# Nanobody designs against a Chitinophagaceae fibronectin type III domain-containing protein

Target sequence: MKALILLTGIALFTSGFISNEFDRSSTAVEKKAKPSNQHFNYFRAHRMANDASLNWSVGNPMDAASFMILFSYDSQYWYEVETIPATGASVYKYRDVTCQPGTTHYKIVAIQKDLSTVESTVEVVKIVKRG

Starting nanobody, numbered sequentially along the chain: QVQLQESGGGLVQPGGSLRLSCAASGRYFNDFFMSWFRQAPGKEREFVAVAIGKSGIPFYADSVQGRFTVSRDDAKNTVYLQMNSLKPEDTAVYYCAIGRTIKDTEGFDYWGQGTQVTVSA

The two are predicted to dock like this:
């Protein structure tokens, strides 16, 4: 009754692209646990109208799993803007549309596939609301 | 001061299920990750799972992948660990912790008291 897809004959659809979501499980085995040497080539933040535009680059893009985008008003208490998945790209852009007028500090935490973490430098953006 | 309370442990037969909860209260600096760890008798504490960020992006240790599900209720500052298909080797005290890293125990500043999970015929 249930016709679950038995399409091993998806040779035409062996567009294999959908296998991307399984990469984490394939790296689960007793692989060499060499610490990631991930680093940020840069992290920049600048004002874009009433928003903050964030740009960064990492040196080992295939090691990254996700990036946690954080903001602060004092570089002591940090709050999450968003956590986005890594795409395998070396360069990322993010527009924070939630920032308030005033001075906002930003940093990025790169979360690696081996679950180690690397932090960017802190960047500061001033948003001046035109009245 | 941060406090962590785990709950939901108990005794279960192989193949059974348990759901753990960990509620956090208080404020903490630069500690972004709330992770599950476990420690079996005579063994070192090992990473189990984490739900990262507000959206709860999950990561698992290999030994539990496919059997455990981690989730997060950000409004309650609570993480959950649904443990299915339990095996005797899952017997351990389960801890939640808040820290600067995801799985390196040295990066965790706050630990709960733990909840015992026993999988036994």
């Amino acid at each position: 009754m249930k016709a679950l897809i038995l399409l091993t004959g998806i040779a035409l659809f062996t567009s294999g692209f959908i296998s991307n979501e399984f990469d984490r499980s394939s790296t689960a085995v007793e692989k060499k646990a060499k610490p990631s040497n991930q680093h940020f080539n840069y992290f920049r933040a600048h004002r874009m109208a009433n928003d903050a535009s964030l740009n960064w680059s990492v040196g080992n893009p295939m090691d990254a799993a996700s990036f946690m985008i954080l903001f602060s008003y004092d570089s002591q208490y940090w709050y999450e803007v968003e956590t986005i998945p890594a795409t395998g790209a070396s360069v990322y852009k993010y527009r924070d549309v939630t920032c308030q007028p005033g001075t906002t500090h930003y940093k990025i935490v790169a979360i690696q596939k081996d679950l180690s973490t690397v932090e960017s430098t802190v960047e500061v953006v001033k948003i001046v609301k035109r009245g | 001061q941060v406090q962590l309370q785990e709950s939901g442990g108990g005794l279960v037969q192989p193949g059974g299920s348990l759901r753990l909860s960990c509620a956090a209260s208080g404020r903490y600096f630069n500690d972004f990750f709330m992770s599950w760890f476990r420690q079996a008798p005579g063994k070192e504490r090992e990473f189990v799972a984490v739900a990262i960020g507000k959206s709860g992006i999950p990561f698992y240790a290999d030994s539990v992948q496919g059997r455990f599900t981690v989730s997060r209720d950000d409004a309650k500052n609570t993480v959950y660990l649904q443990m299915n298909s339990l095996k005797p080797e899952d017997t351990a005290v389960y801890y939640c912790a808040i820290g600067r890293t995801i799985k390196d125990t040295e990066g965790f500043d706050y630990w709960g008291q733990g909840t015992q999970v026993t999988v036994s015929a």

All structures and effects on binding here are a model's predictions, plausible but not measured.

## Design 1: R to Y at position 27, F to H at position 33, F to P at position 59

In the starting nanobody, R27 in CDR1 has no stable contact. F33, also in CDR1, rests on target M68, I111 and T117, and F59 in CDR2 covers target A65 and L115.

Predicted binding is greatly reduced, and no reliable pose emerges. Removing two phenylalanines from a largely hydrophobic surface is a plausible cause, though the changes cannot be separated.

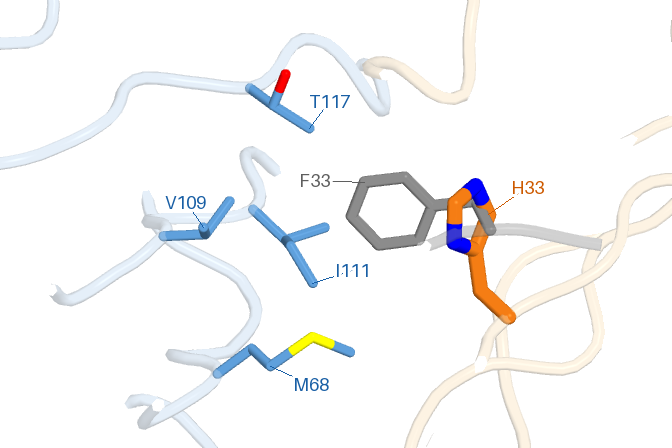
F to H at position 33 near target M68, V109, I111 and T117, with the old side chain gray, the new one orange and the target blue. The close-ups each come from a single predicted structure, whose polar contacts are dashed; a bond that most other predictions lack is treated as absent in the text.

## Design 2: F to L at position 29, I to S at position 57

F29 in CDR1 leans on target Y77, and I57 in CDR2 on target T83.

This design scores far below the start. In a shifted pose, L29 reaches target Y77 and Y79, while S57 has no steady partner. Binder N30 and S55 gain hydrogen bonds, but K54 stops packing against target E80, and I102 leaves target I111 and T117. The lost packing may outweigh the new bonds.

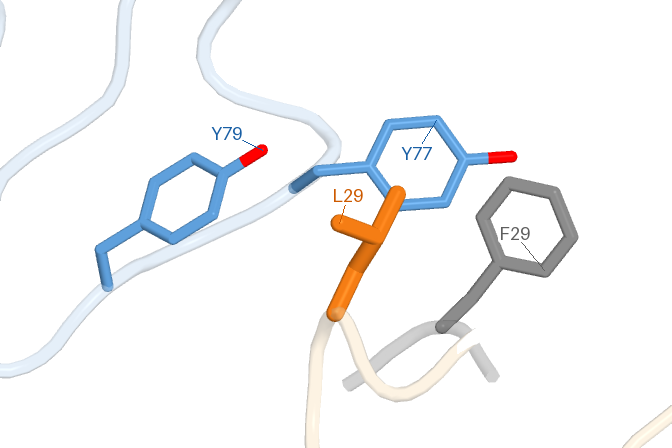
F to L at position 29, with target Y77 and Y79.

## Design 3: Y to I at position 28, N to D at position 30

Both positions are in CDR1. Y28 has no lasting contact, and N30 only grazes target Q76, W78 and K107.

The pair outperforms the start in silico and becomes the current lead. I28 remains unengaged, but the pose shifts and D30 lies against target Y79 and E80, forming a backbone-to-backbone hydrogen bond with W78 and another bond to the E80 backbone. Binder F29 also gains target Y79. This closer fit probably offsets the like charges now near each other: binder D30 with target E80, and binder D31 with target E119.

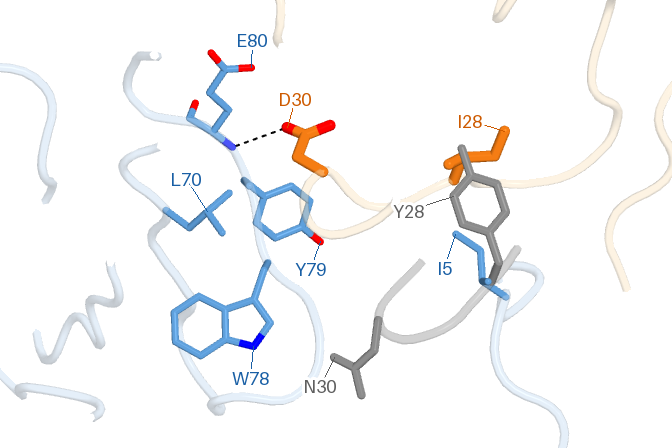
N to D at position 30 and Y to I at position 28, with target L70, W78, Y79 and E80.

## Design 4: F to G at position 29, I to V at position 52, T to I at position 101

F29 sits against target Y77 and Y79, and I52 in CDR2 against target I111. T101 in CDR3 has no regular partner.

Predicted binding is improved, and all three changes carry forward in the current lead. The new residues make only faint contacts: G29 with target Y77 and W78, V52 with M68, T83 and I111, and I101 with T117. However, the pose adjusts and binder D31 now packs against target L70 and K107. A smaller, more flexible residue at 29 may let CDR1 settle there, but no design isolates that change.

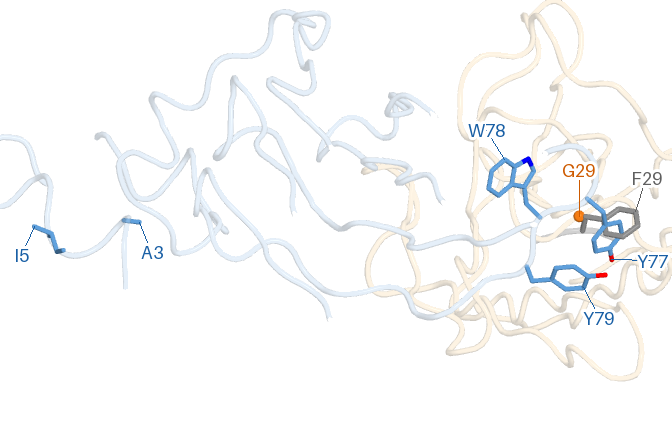
F to G at position 29, with target Y77, W78 and Y79.

## Design 5: G to S at position 29, D to Q at position 30

G29 brushes target Y77 and W78, while D30 holds the stretch from W78 to E80.

Predicted binding is essentially unchanged, so the current lead stays. With a shift in pose, S29 meets target Y77 and bonds to the W78 backbone, and binder R27 bonds to target Y79. Q30 keeps both hydrogen bonds to the target backbone and removes the like charge beside E80, though it no longer packs there. Those bonds may matter more than the charge at 30.

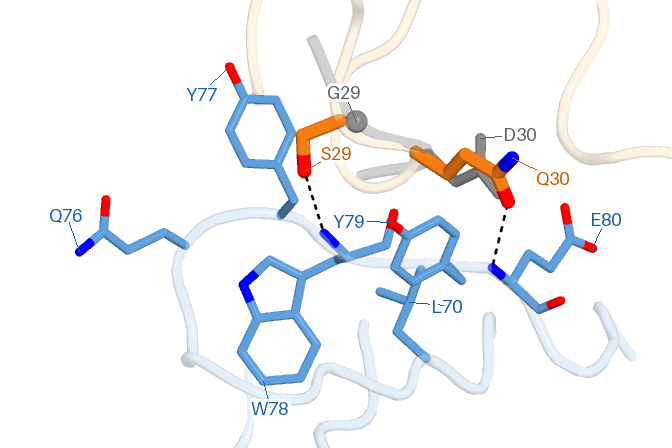
D to Q at position 30 and G to S at position 29, with target Y77, W78, Y79 and E80.

## Design 6: D to Y at position 31, F to T at position 59

D31 in CDR1 nestles against target L70, W78 and K107, forming a salt bridge with the lysine. F59 spans target A65 and L115.

The design underperforms badly in silico. It docks differently, with Y31 making no steady contact and T59 touching only target L115. Both the lost salt bridge and the reduced hydrophobic cover could contribute.

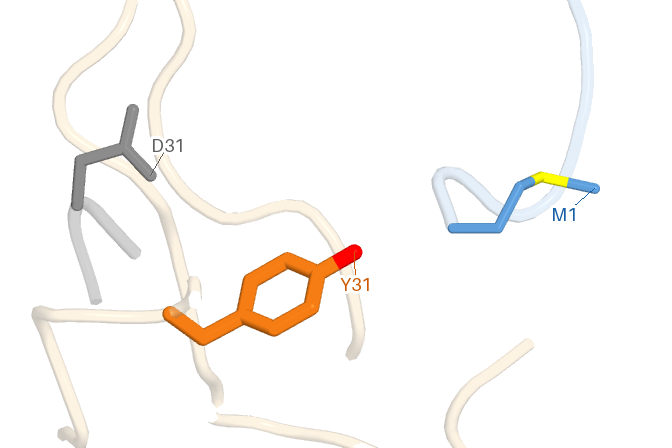
D to Y at position 31, with target M1.

## Design 7: D to S at position 31, I to T at position 102

D31 pairs with target K107, and I102 in CDR3 lies across target I111, L115 and T117.

The result scores far below the current lead, without a dependable pose. Serine cannot form the salt bridge, and threonine brings a hydroxyl to a mostly nonpolar patch, so either may be responsible.

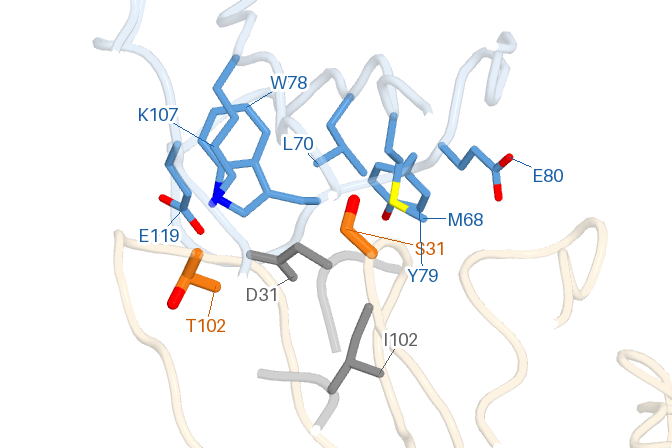
D to S at position 31 and I to T at position 102, with target L70, W78, K107 and E119.

## Design 8: R to G at position 27, I to V at position 101

R27 only skims target Y77, as I101 does target T117.

Predicted binding drops sharply, and the model cannot place the nanobody with confidence. Such light contacts do not explain a loss this large.

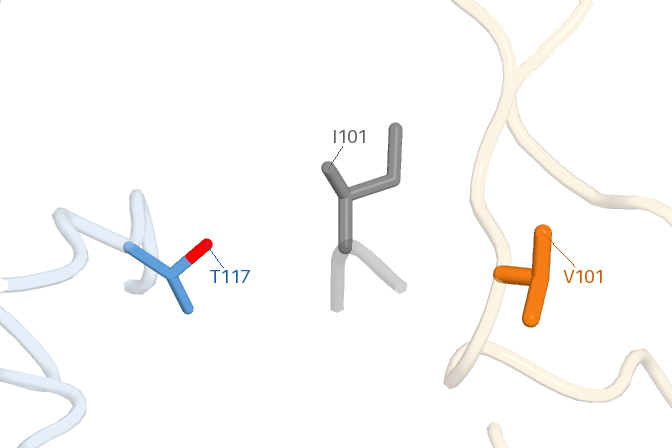
I to V at position 101, with target T117.

## Design 9: D to I at position 31, I to V at position 102

D31 supplies the charge opposite target K107, while I102 covers target I111, L115 and T117.

In silico, this pair greatly underperforms the current lead. The pose is different: I31 has no stable partner, and V102 just reaches target Q76. Removing the charge while trimming the CDR3 side chain may weaken two anchors at once.

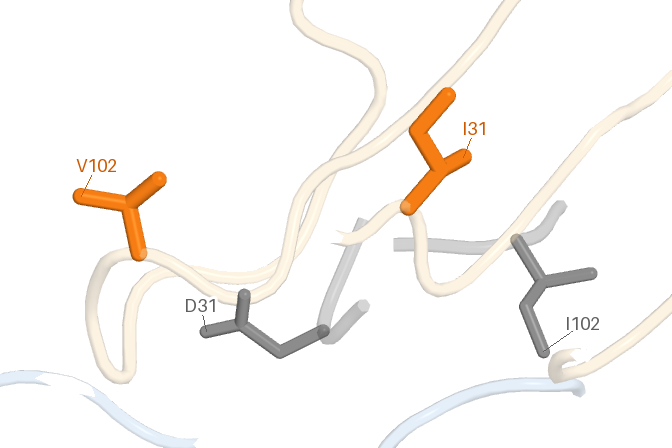
D to I at position 31 and I to V at position 102.

## Design 10: D to M at position 31, V to M at position 52

D31 contacts target L70, W78 and K107. V52 lightly touches target M68, T83 and I111.

Predicted binding is much reduced. In another pose, M31 packs against target M68 and L70, and M52 against A65, S66 and I111. The added nonpolar contact apparently cannot replace the earlier arrangement with its salt bridge.

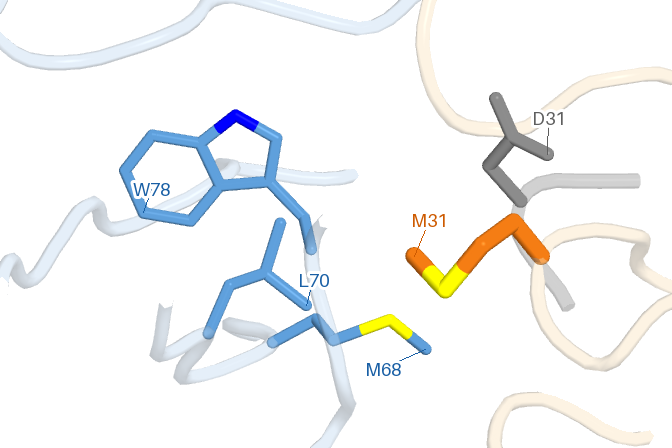
D to M at position 31, with target M68, L70 and W78.

## Design 11: G to Y at position 53, F to L at position 59, I to L at position 101

G53 in CDR2 grazes target M68, E80 and T83. F59 rests on target A65 and L115, and I101 brushes T117.

This combination scores far below the current lead and yields no trustworthy pose. Tyrosine may be too bulky for the glycine's place, and leucine at 59 may cover less than the ring does.

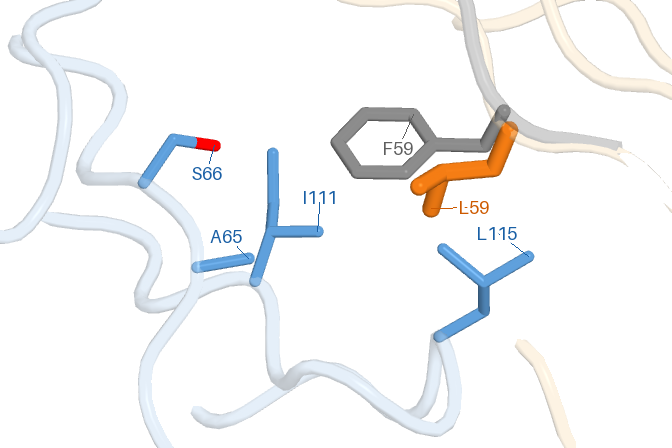
F to L at position 59, with target A65, S66, I111 and L115.

## Design 12: R to W at position 27, I to V at position 28, D to N at position 31

R27 and I28 both touch target Y77 lightly, and D31 forms the salt bridge to target K107.

Predicted binding falls steeply. The pose shifts, W27 and V28 find no steady partners, and N31 only skims target W78, Y79 and E80. Binder D30 loses both hydrogen bonds to the target backbone and its packing on Y79. Asparagine is close to aspartate in shape, which suggests that the charge matters, although the other changes may share the blame.

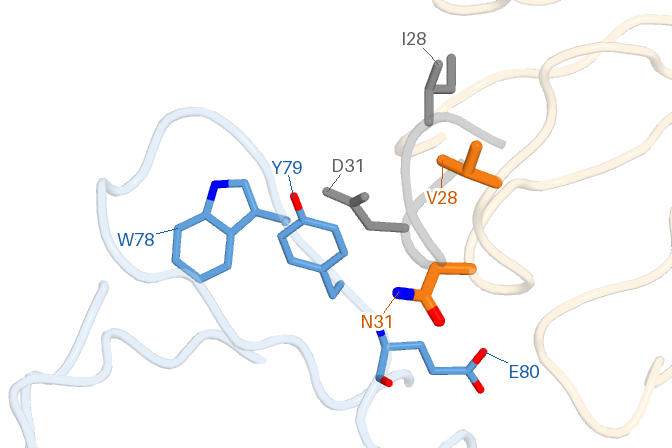
D to N at position 31 and I to V at position 28, with target W78, Y79 and E80.

## Design 13: F to Y at position 33, R to G at position 100

F33 packs against target M68, I111 and T117. R100 in CDR3 forms a salt bridge with target E119, close to the like-charged K107.

The design underperforms by a wide margin in silico, with no convincing pose. The tyrosine hydroxyl may suit the nonpolar patch poorly, and glycine both removes a salt bridge and could loosen the loop.

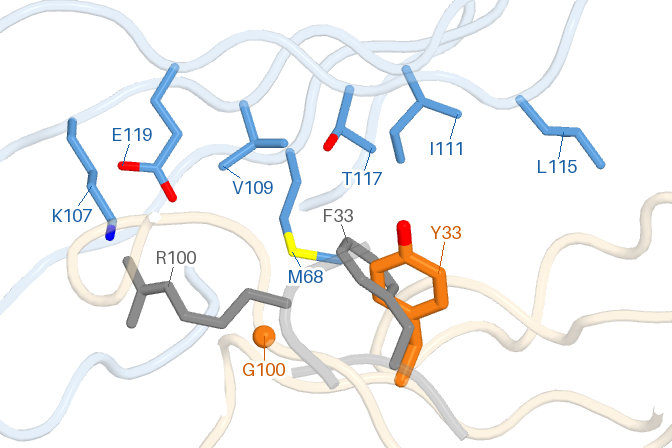
F to Y at position 33 and R to G at position 100, with target M68, I111, T117 and E119.

## Design 14: D to E at position 30, D to F at position 31

D30 bonds to the backbone of target W78 and E80, and D31 pairs with target K107.

These changes score far below the current lead. The nanobody docks differently, with F31 against target M68, L70, W78 and Y79 and E30 left without a stable contact. The ring's packing seems a poor exchange for the lost polar interactions.

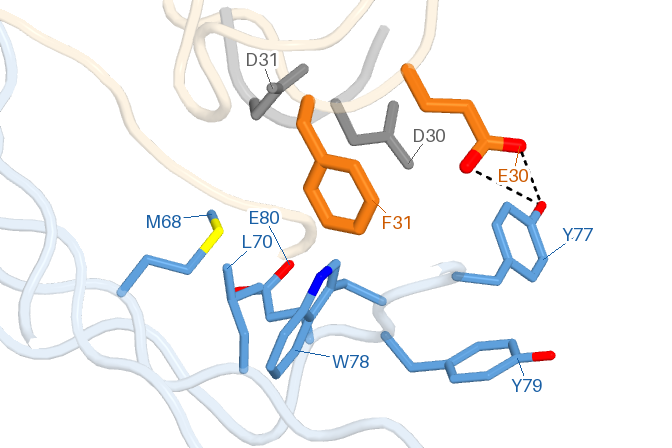
D to F at position 31 and D to E at position 30, with target M68, L70, W78 and Y79.

## Design 15: R to K at position 100, F to M at position 108

R100 bridges to target E119 beside K107. F108, also in CDR3, has no consistent target contact.

Predicted binding is improved, making this the current lead. K100 retains the salt bridge, still near target K107, and adds a hydrogen bond from its backbone to target T117. M108 stays unengaged. The new bond may explain the gain, though an indirect effect of M108 is possible.

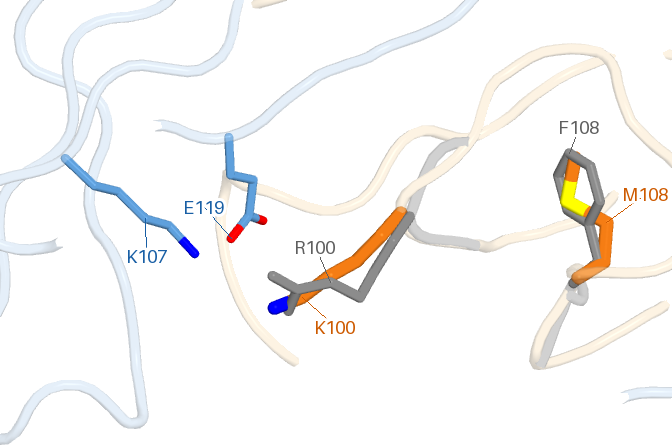
R to K at position 100 and F to M at position 108, with target K107 and E119.

## The resulting nanobody

Design 15 is the best overall, scoring far above the start with a confidently predicted interface. It carries I28, G29, D30, V52, K100, I101 and M108.

Final sequence: QVQLQESGGGLVQPGGSLRLSCAASGRIGDDFFMSWFRQAPGKEREFVAVAVGKSGIPFYADSVQGRFTVSRDDAKNTVYLQMNSLKPEDTAVYYCAIGKIIKDTEGMDYWGQGTQVTVSA

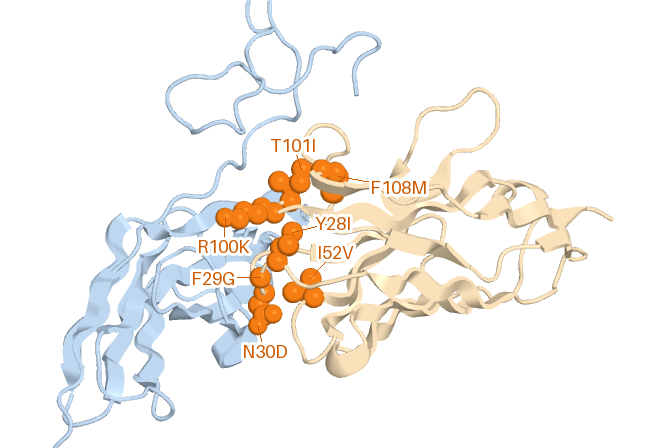
The final complex, with the target pale blue, the binder pale orange and side chains that differ from the start as orange spheres.

## What this target wants

The predictions favor hydrophobic cover over target A65, M68, I111, L115 and T117, supplied by binder F33, F59 and I102. Framework F47 and CDR3 K103 add contact with target L115, while binder I57 and K54 meet target T83 and E80.

They also favor a small acid at binder position 31 facing target K107, and a positive side chain at 100 facing target E119. Position 30 should bond to the backbone of target W78 and E80, as either D or Q can. Position 29 needs no aromatic ring.

The predictions argue against removing the charge at 31 or 100, altering the hydrophobic anchors, or adding bulk at 52 or 53. Even the lightly engaged R27 is best kept. Each of these warnings rests on changes made in combination, so the cost of any single one remains uncertain.